User: What is the target, and where does the binder sit?

Reply: It is 5-carboxymethyl-2-hydroxymuconate isomerase from Alphaproteobacteria, possibly a single domain of it. The site spans helical surfaces and an adjoining loop. The structures and binding effects here are model predictions, not experimental findings.

User: The binder is a nanobody, numbered sequentially rather than by an antibody scheme.

Target: MPHLSIQYSPQLDQSHDIKALCEQLGEVMVETGVFPRAGVRVRAFPAHHEFVADGHPDNAFVAMQAFVGAGRSLEDKQGAGSAIYAVAEAFFSDRLAGGHFLLSFEIFENDPALSWKRNTILPRLKVEAEPR

Starting nanobody: DVQLQESGGGSVQAGGSLTLSCTASGLTPGLYRMGWYRQAPGKERELIATIYRLGVTNYKDSVQGRFIITRDNTGDNTKSTVTLQMNRLKPEDTAVYYCNTFNGRTRKSTWGQGTRVTVSS

Co-folded model of the target and the binder:
Amino acid sequence: MPHLSIQYSPQLDQSHDIKALCEQLGEVMVETGVFPRAGVRVRAFPAHHEFVADGHPDNAFVAMQAFVGAGRSLEDKQGAGSAIYAVAEAFFSDRLAGGHFLLSFEIFENDPALSWKRNTILPRLKVEAEPR
Amino acid sequence: DVQLQESGGGSVQAGGSLTLSCTASGLTPGLYRMGWYRQAPGKERELIATIYRLGVTNYKDSVQGRFIITRDNTGDNTKSTVTLQMNRLKPEDTAVYYCNTFNGRTRKSTWGQGTRVTVSS
């Protein structure tokens, strides 16, 4: 089941709409074809405490991690990862133009022997999409 | 159903430029990735450029910096036009070019009929 976790510097809430970021990232995740819609989850957590690089008070970060199930090729994951990262780059282009921002993104693949899930959204979406 | 109308293409000398266009209609509102593939004679079809609804793009290394994909959506998102500007064309760019849409919800693709591009040395 695909999901995207975001940790970020709380100061960014004053300048950026983090809810809109989550929505844009969820949309592109579905568009890649690597992240089945019914399981897509994007959520962001402001850091209660942080230290970034040299500790400069203007420093801020956004760290993103995606978790995907097995069975996708490396090429598909790389294409999806590039698209997801580019959405975040565009969203934070003002911060990336300066010298006080760190944006990162990694994709992790779950071992199917170590993954447990129950999804009640998927059957609901299938019923809603079926012709009558 | 999604329907694609491709245009552009033709013959050009090496170093020249061409523009391909693809209009997708019949889109349900939502999450369509669009792109261009090409197939040279005797080769497999390859993805060369992708554009997402929000304007994010990916390019194959062989066309990066020479090709530019752009996308214009209607306000109700039932129709999209994708343009591929191909600059500094090389003989190895000779291929049939296919527009593609991918519906993220249904995971189904729709393909254009193909547009021939020939680049002479």

Each mutant is compared with the baseline, the best design so far. Does Arg33→His in CDR1 compromise binding?

Reply: No, predicted binding roughly matches the baseline, which stays. Arginine hydrogen-bonds to the backbone of target Glu31 and Thr32. Histidine keeps the Glu31 bond and rests against Thr32, apparently an even trade.

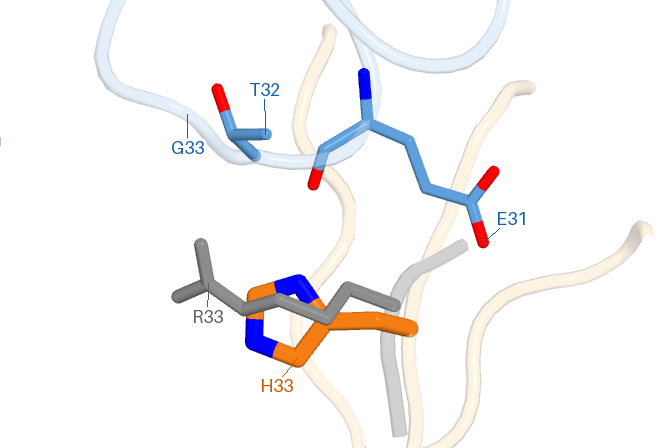
Arg33→His beside Glu31, Thr32 and Gly33, with the old side chain gray, the new one orange and target residues blue. In every panel, a dashed line is a polar contact in that particular model; the discussion ignores those that don't recur across predictions.

User: What does Tyr32→Asp in CDR1 do to the strength of the complex?

Reply: It is predicted to weaken it greatly, leaving no reliable pose. Tyrosine only grazes target Glu31, so lost contact explains little. The ring may support the loop, or Glu31 may repel the added negative charge.

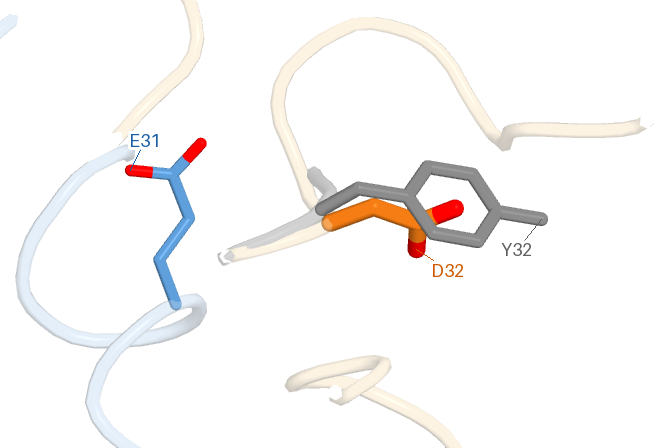
Tyr32→Asp overlaid on the baseline pose, near target Glu31.

User: Tell me whether the mutant with Tyr32→Phe and, in CDR3, Arg105→Asp gains or loses affinity.

Reply: It gains predicted affinity and becomes the baseline. Arg105 sits against target Arg37, positive beside positive, whereas aspartate forms a salt bridge with it. Phe32 still just brushes target Glu31, and binder Asn58 loses its hydrogen bond to the backbone of target Gly79. Charge reversal is a plausible cause, but neither substitution is tested alone.

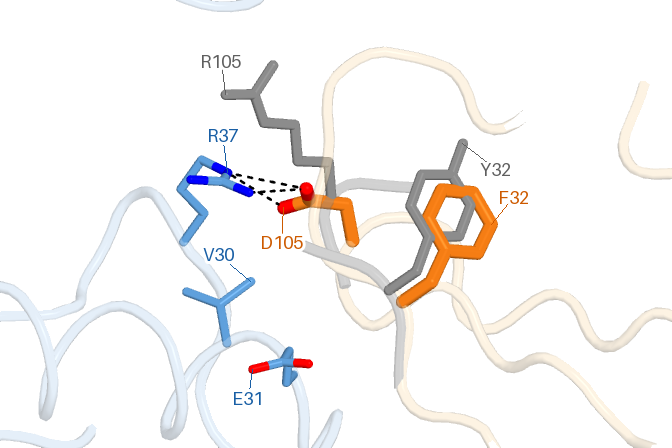
Arg105→Asp and Tyr32→Phe with target Val30, Glu31 and Arg37.

User: Do Gly30→Gln in CDR1 and Arg107→Thr in CDR3 compromise binding?

Reply: Yes, severely in the prediction, and no dependable pose emerges. Gly30 has no lasting target contact, while Arg107 hydrogen-bonds to the backbone of target Gly33. Threonine is probably too short for that, though replacing a flexible glycine could also strain CDR1.

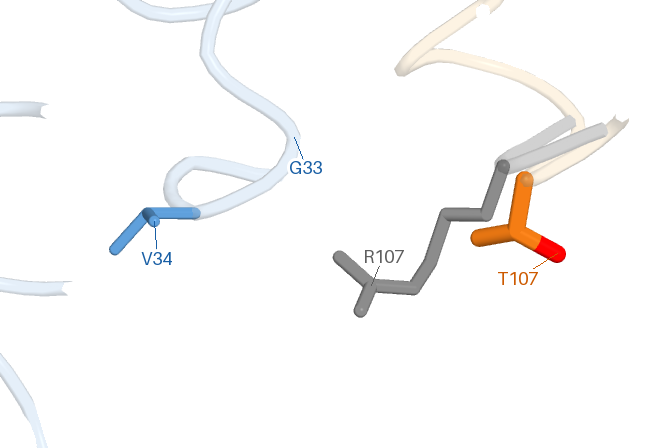
Arg107→Thr overlaid on the baseline pose, near target Gly33 and Val34.

User: What do Tyr52→Asn in CDR2 and Arg107→Ala do to the complex?

Reply: They weaken it sharply in the model, leaving its arrangement uncertain. Tyr52 lies against target Val28, Glu31, Thr32 and Ala83, a surface that small, polar asparagine would struggle to cover. Alanine cannot supply Arg107's side-chain hydrogen bond. Either loss could be responsible.

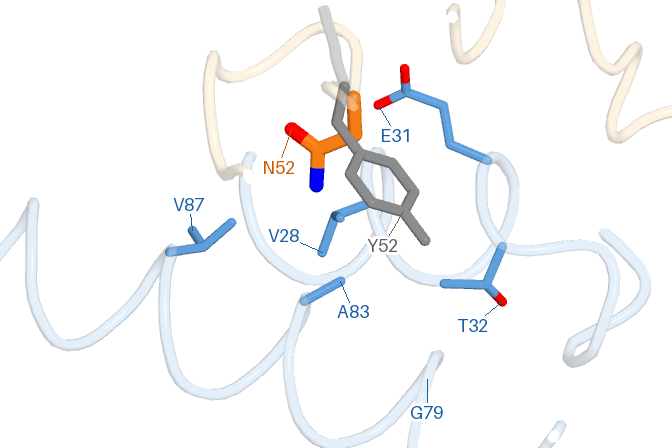
Tyr52→Asn overlaid on the baseline pose, among target Val28, Glu31, Thr32 and Ala83.

User: Does Arg33→His with Asn58→Leu in CDR2 gain or lose affinity?

Reply: It gains predicted affinity, and both substitutions enter the baseline. Asn58 has no steady contact by now, whereas leucine nestles against target Ser82 and Ala83. His33 replaces a hydrogen bond to target Thr32's backbone with one to Glu31's, and touches both residues. Since His33 alone is neutral in the starting design, leucine's nonpolar packing is the likelier contributor.

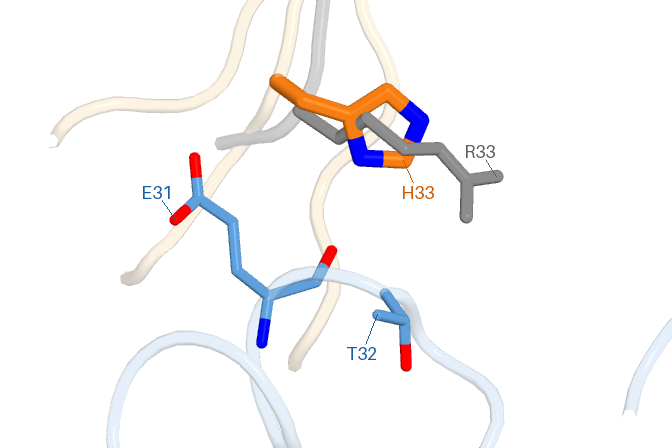
Arg33→His beside target Glu31 and Thr32.

User: Does Lys108→Glu in CDR3 compromise binding?

Reply: No, computed binding is about level, and the baseline keeps lysine. Neither side chain steadily meets the target, which probably explains why the charge matters little.

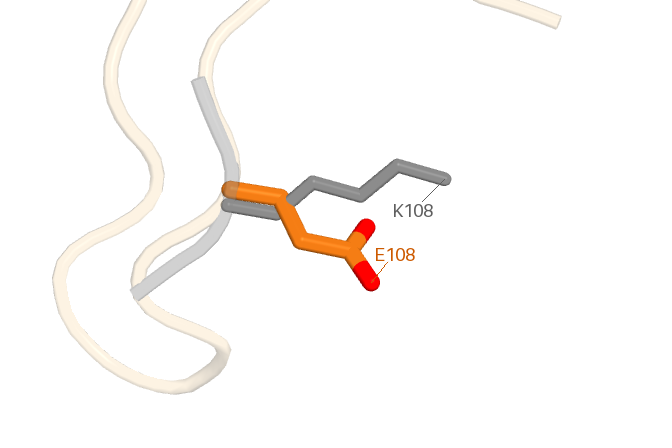
Lys108→Glu, with no target residue close enough to draw.

User: What do Leu31→Tyr in CDR1 and Gly104→Leu in CDR3 do to the complex?

Reply: They are expected to weaken it greatly. Leu31 fits against target Glu27, Val30 and Glu31, but tyrosine contacts Arg37 instead. Leu104 presses on Val30 and Glu31, which glycine only skims, and binder His33 loses touch with target Thr32. The larger side chains may be crowding the same patch.

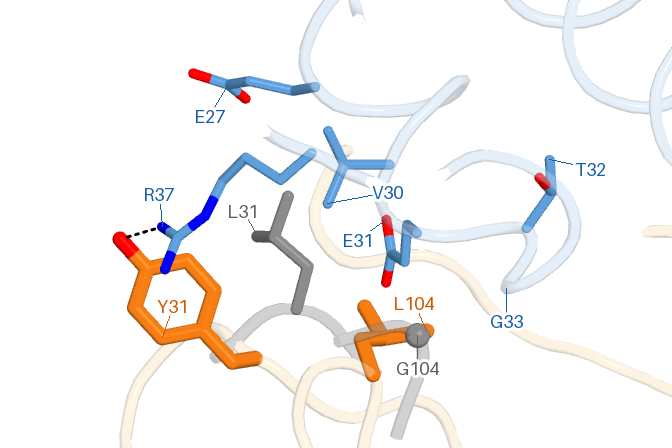
Leu31→Tyr and Gly104→Leu near target Glu27, Val30, Glu31 and Arg37.

User: Does the Arg107→Trp mutant gain or lose affinity?

Reply: It loses a great deal of predicted affinity. Tryptophan leans on target Pro36, giving up arginine's packing and backbone hydrogen bond at Gly33, and binder His33 again parts from target Thr32. This lone substitution suggests that bulk cannot replace arginine's long, flexible hydrogen-bond donor.

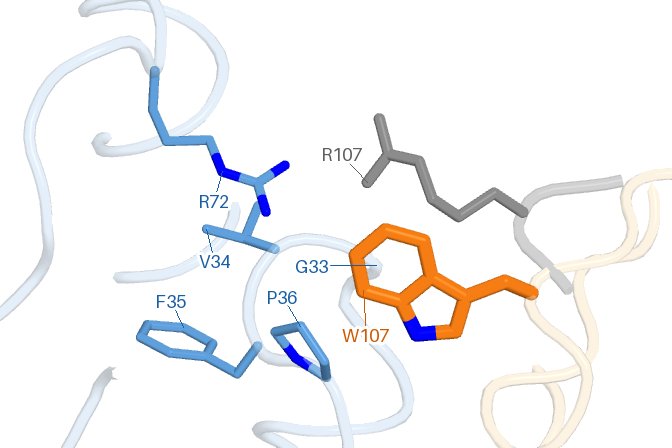
Arg107→Trp near target Gly33, Val34, Phe35 and Pro36.

User: Do His33→Arg and Arg107→Glu compromise binding?

Reply: Yes, heavily, according to the model. Arg33 hydrogen-bonds to the backbone of target Glu31 and Thr32, as it does at the start. Glu107 abandons target Gly33 for the backbone of Arg37. Because earlier baselines tolerate Arg33, position 107 is the stronger suspect.

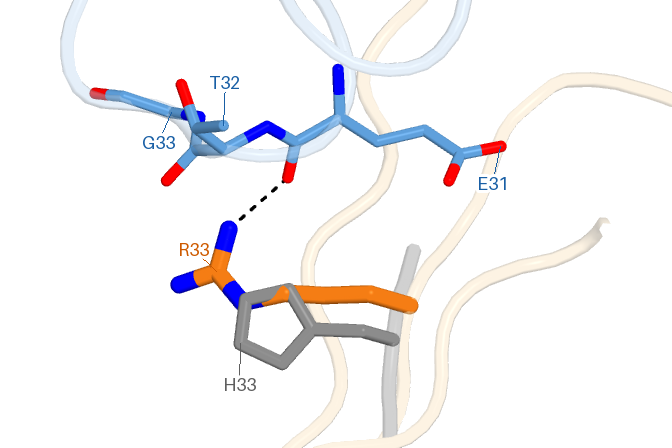
His33→Arg beside target Glu31, Thr32 and Gly33.

User: What do His33→Asn and Arg107→Gly do to the complex?

Reply: They weaken the modelled complex substantially. Asparagine keeps histidine's contacts with target Glu31 but not Thr32, and glycine loses the hold on target Gly33. That fits a need for Arg107, although Asn33 may share the cost.

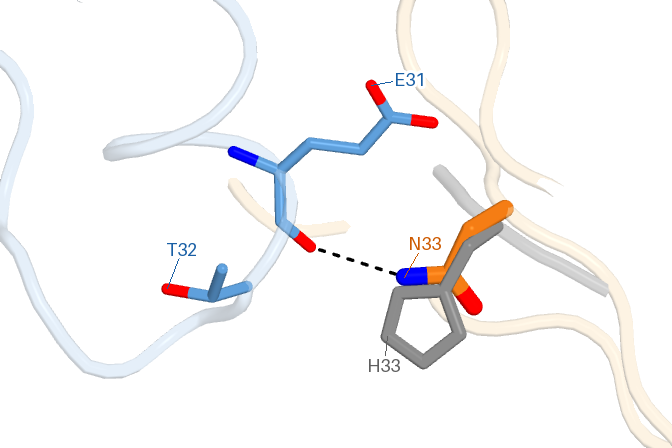
His33→Asn beside target Glu31 and Thr32.

User: Does Phe32→Glu with Asp105→Ser gain or lose affinity?

Reply: Predicted affinity falls steeply. Serine gives up the salt bridge to target Arg37 and merely grazes Val30. Glu32, like phenylalanine, hardly meets target Glu31, but neighboring binder Leu31 comes away from Val30 and Glu31. Both the missing charge pair and a disturbed CDR1 could contribute.

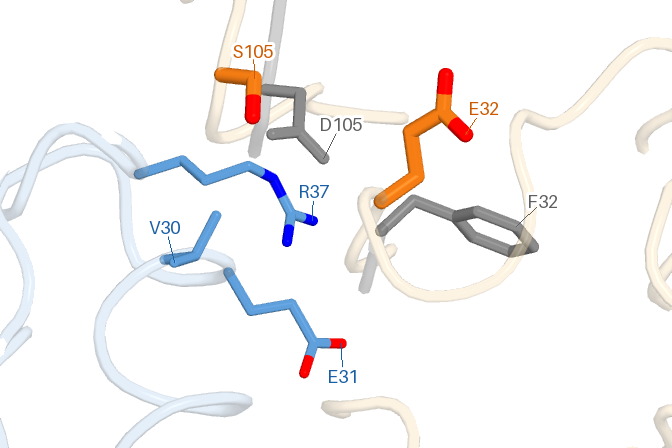
Asp105→Ser and Phe32→Glu with target Val30, Glu31 and Arg37.

User: Do Phe32→Leu and Tyr52→Pro compromise binding?

Reply: Yes, predicted binding is far poorer, with no trustworthy pose. Proline removes the broad ring covering target Val28, Glu31, Thr32 and Ala83, and may distort CDR2. Leucine replaces a ring that has little target contact but might support CDR1. Their effects cannot be separated.

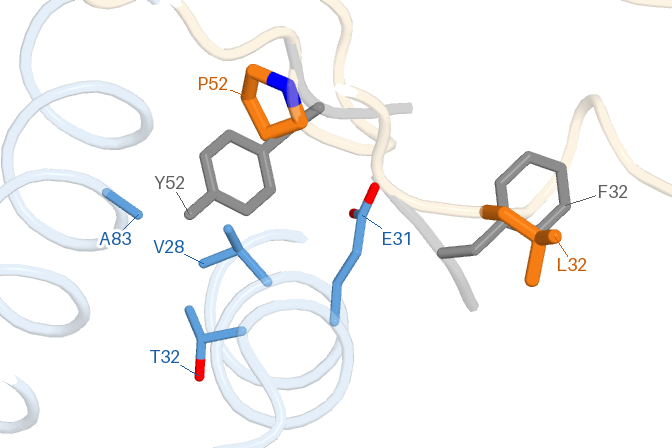
Tyr52→Pro and Phe32→Leu overlaid on the baseline pose, near target Val28, Glu31, Thr32 and Ala83.

User: What does Arg53→Asn in CDR2 do to the complex?

Reply: Nothing notable in the prediction, so arginine stays. The salt bridge with target Glu27 goes, as does binder Tyr52's contact with target Thr32, but residue 53 still hydrogen-bonds to target Glu31 through its own backbone. The salt bridge therefore seems dispensable.

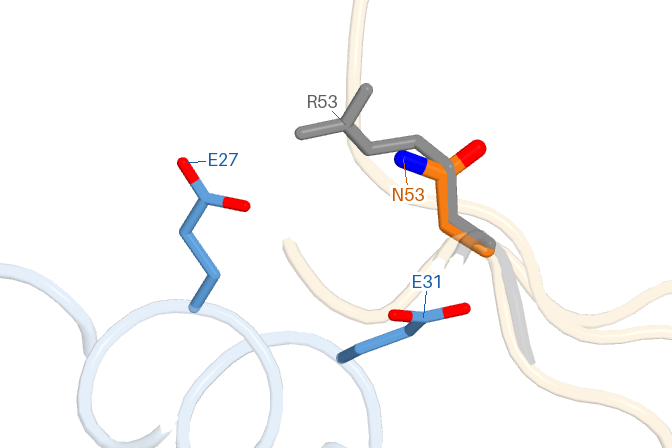
Arg53→Asn beside target Glu27 and Glu31.

User: Does Pro29→Phe in CDR1 gain or lose affinity?

Reply: It gains computed affinity and is carried forward. Neither residue steadily touches the target. Elsewhere, framework Arg71 gains a salt bridge with target Glu31, while binder Leu54 and Phe102 lose contact with target Val87 and Gly33, respectively. Replacing the rigid proline may let the loops settle differently.

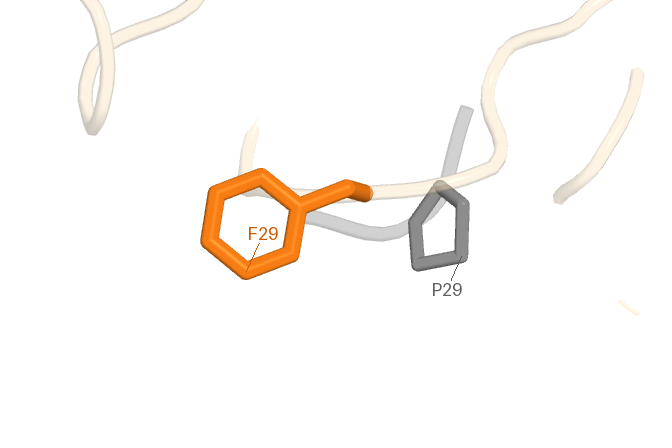
Pro29→Phe, with no target residue close enough to draw.

User: Do Val56→Tyr in CDR2 and Asp105→Trp compromise binding?

Reply: Yes, greatly in the model, and the pose shifts. Valine rests on target Ala86 and Val87, whereas tyrosine hydrogen-bonds to Gln24 and touches Phe91. Tryptophan forfeits the salt bridge to target Arg37 without finding another partner. Binder Leu58 also leaves target Ser82 and Ala83, so the new contacts apparently cannot repay the losses.

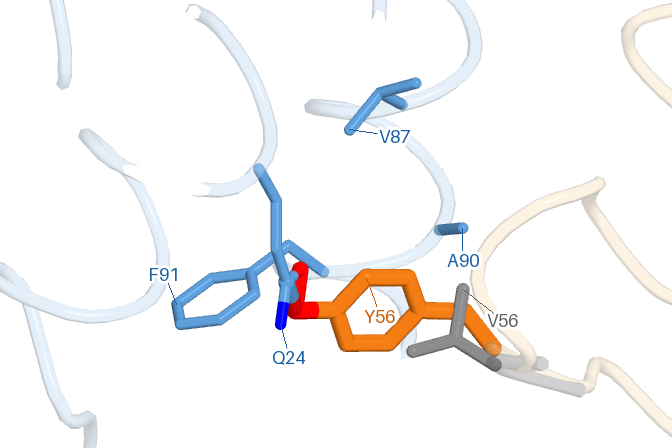
Val56→Tyr with the baseline overlaid on the mutant's pose, near target Gln24, Val87, Ala90 and Phe91.

User: What does Thr57→Ala in CDR2 do to the complex?

Reply: It is predicted to strengthen it, giving a new baseline. Neither side chain has a steady target contact, but binder Leu54 regains its packing on target Val87. A small adjustment of CDR2 is possible, though the contacts do not establish the cause.

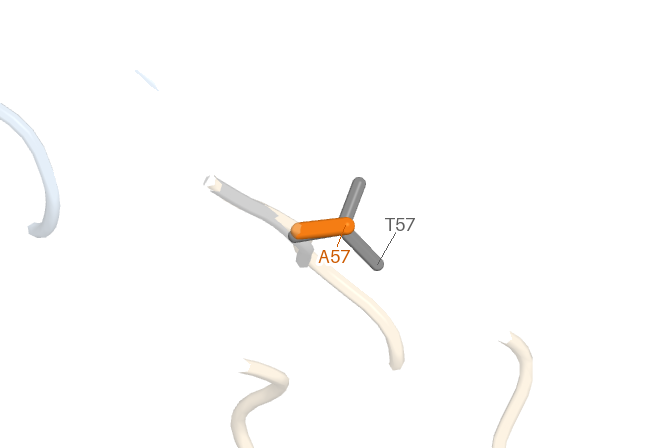
Thr57→Ala, with no target residue close enough to draw.

User: Which design is best overall?

Reply: That last mutant, which carries Pro29→Phe, Tyr32→Phe, Arg33→His, Thr57→Ala, Asn58→Leu and Arg105→Asp. Its predicted binding is far better than the starting design's, and its interface is modelled with confidence.

Final nanobody: DVQLQESGGGSVQAGGSLTLSCTASGLTFGLFHMGWYRQAPGKERELIATIYRLGVALYKDSVQGRFIITRDNTGDNTKSTVTLQMNRLKPEDTAVYYCNTFNGDTRKSTWGQGTRVTVSS

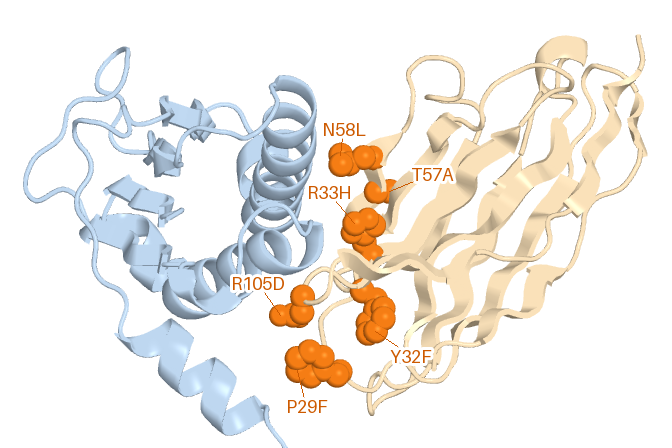
The final complex, with the target pale blue, the binder pale orange and side chains that differ from the start as orange spheres.

User: What does this target want from a binder?

Reply: The predictions favor nonpolar packing along its helices, flanked by well-placed polar contacts. Binder Leu31 and aromatic Tyr52 cover the stretch from target Glu27 to Thr32, while the aliphatic Leu54, Val56 and Leu58 cover Gln24 and the patch from Ser82 to Val87. Target Glu31 is a hub, engaging binder His33, framework Arg71 and the backbone of residue 53. In CDR3, the model favors Arg107 for the backbone of target Gly33, and acidic Asp105 opposite target Arg37.

Away from direct packing, it favors Phe29, Ala57 and an aromatic ring at 32. Position 33 accepts histidine or arginine, 53 accepts asparagine, and 108 takes either charge.

The clearest things to avoid are replacing Arg107 and putting aspartate at 32. Losing Tyr52 or Asp105, or adding bulk at 30, 31, 56 or 104, also accompanies much weaker predicted binding, though that evidence comes only from paired substitutions.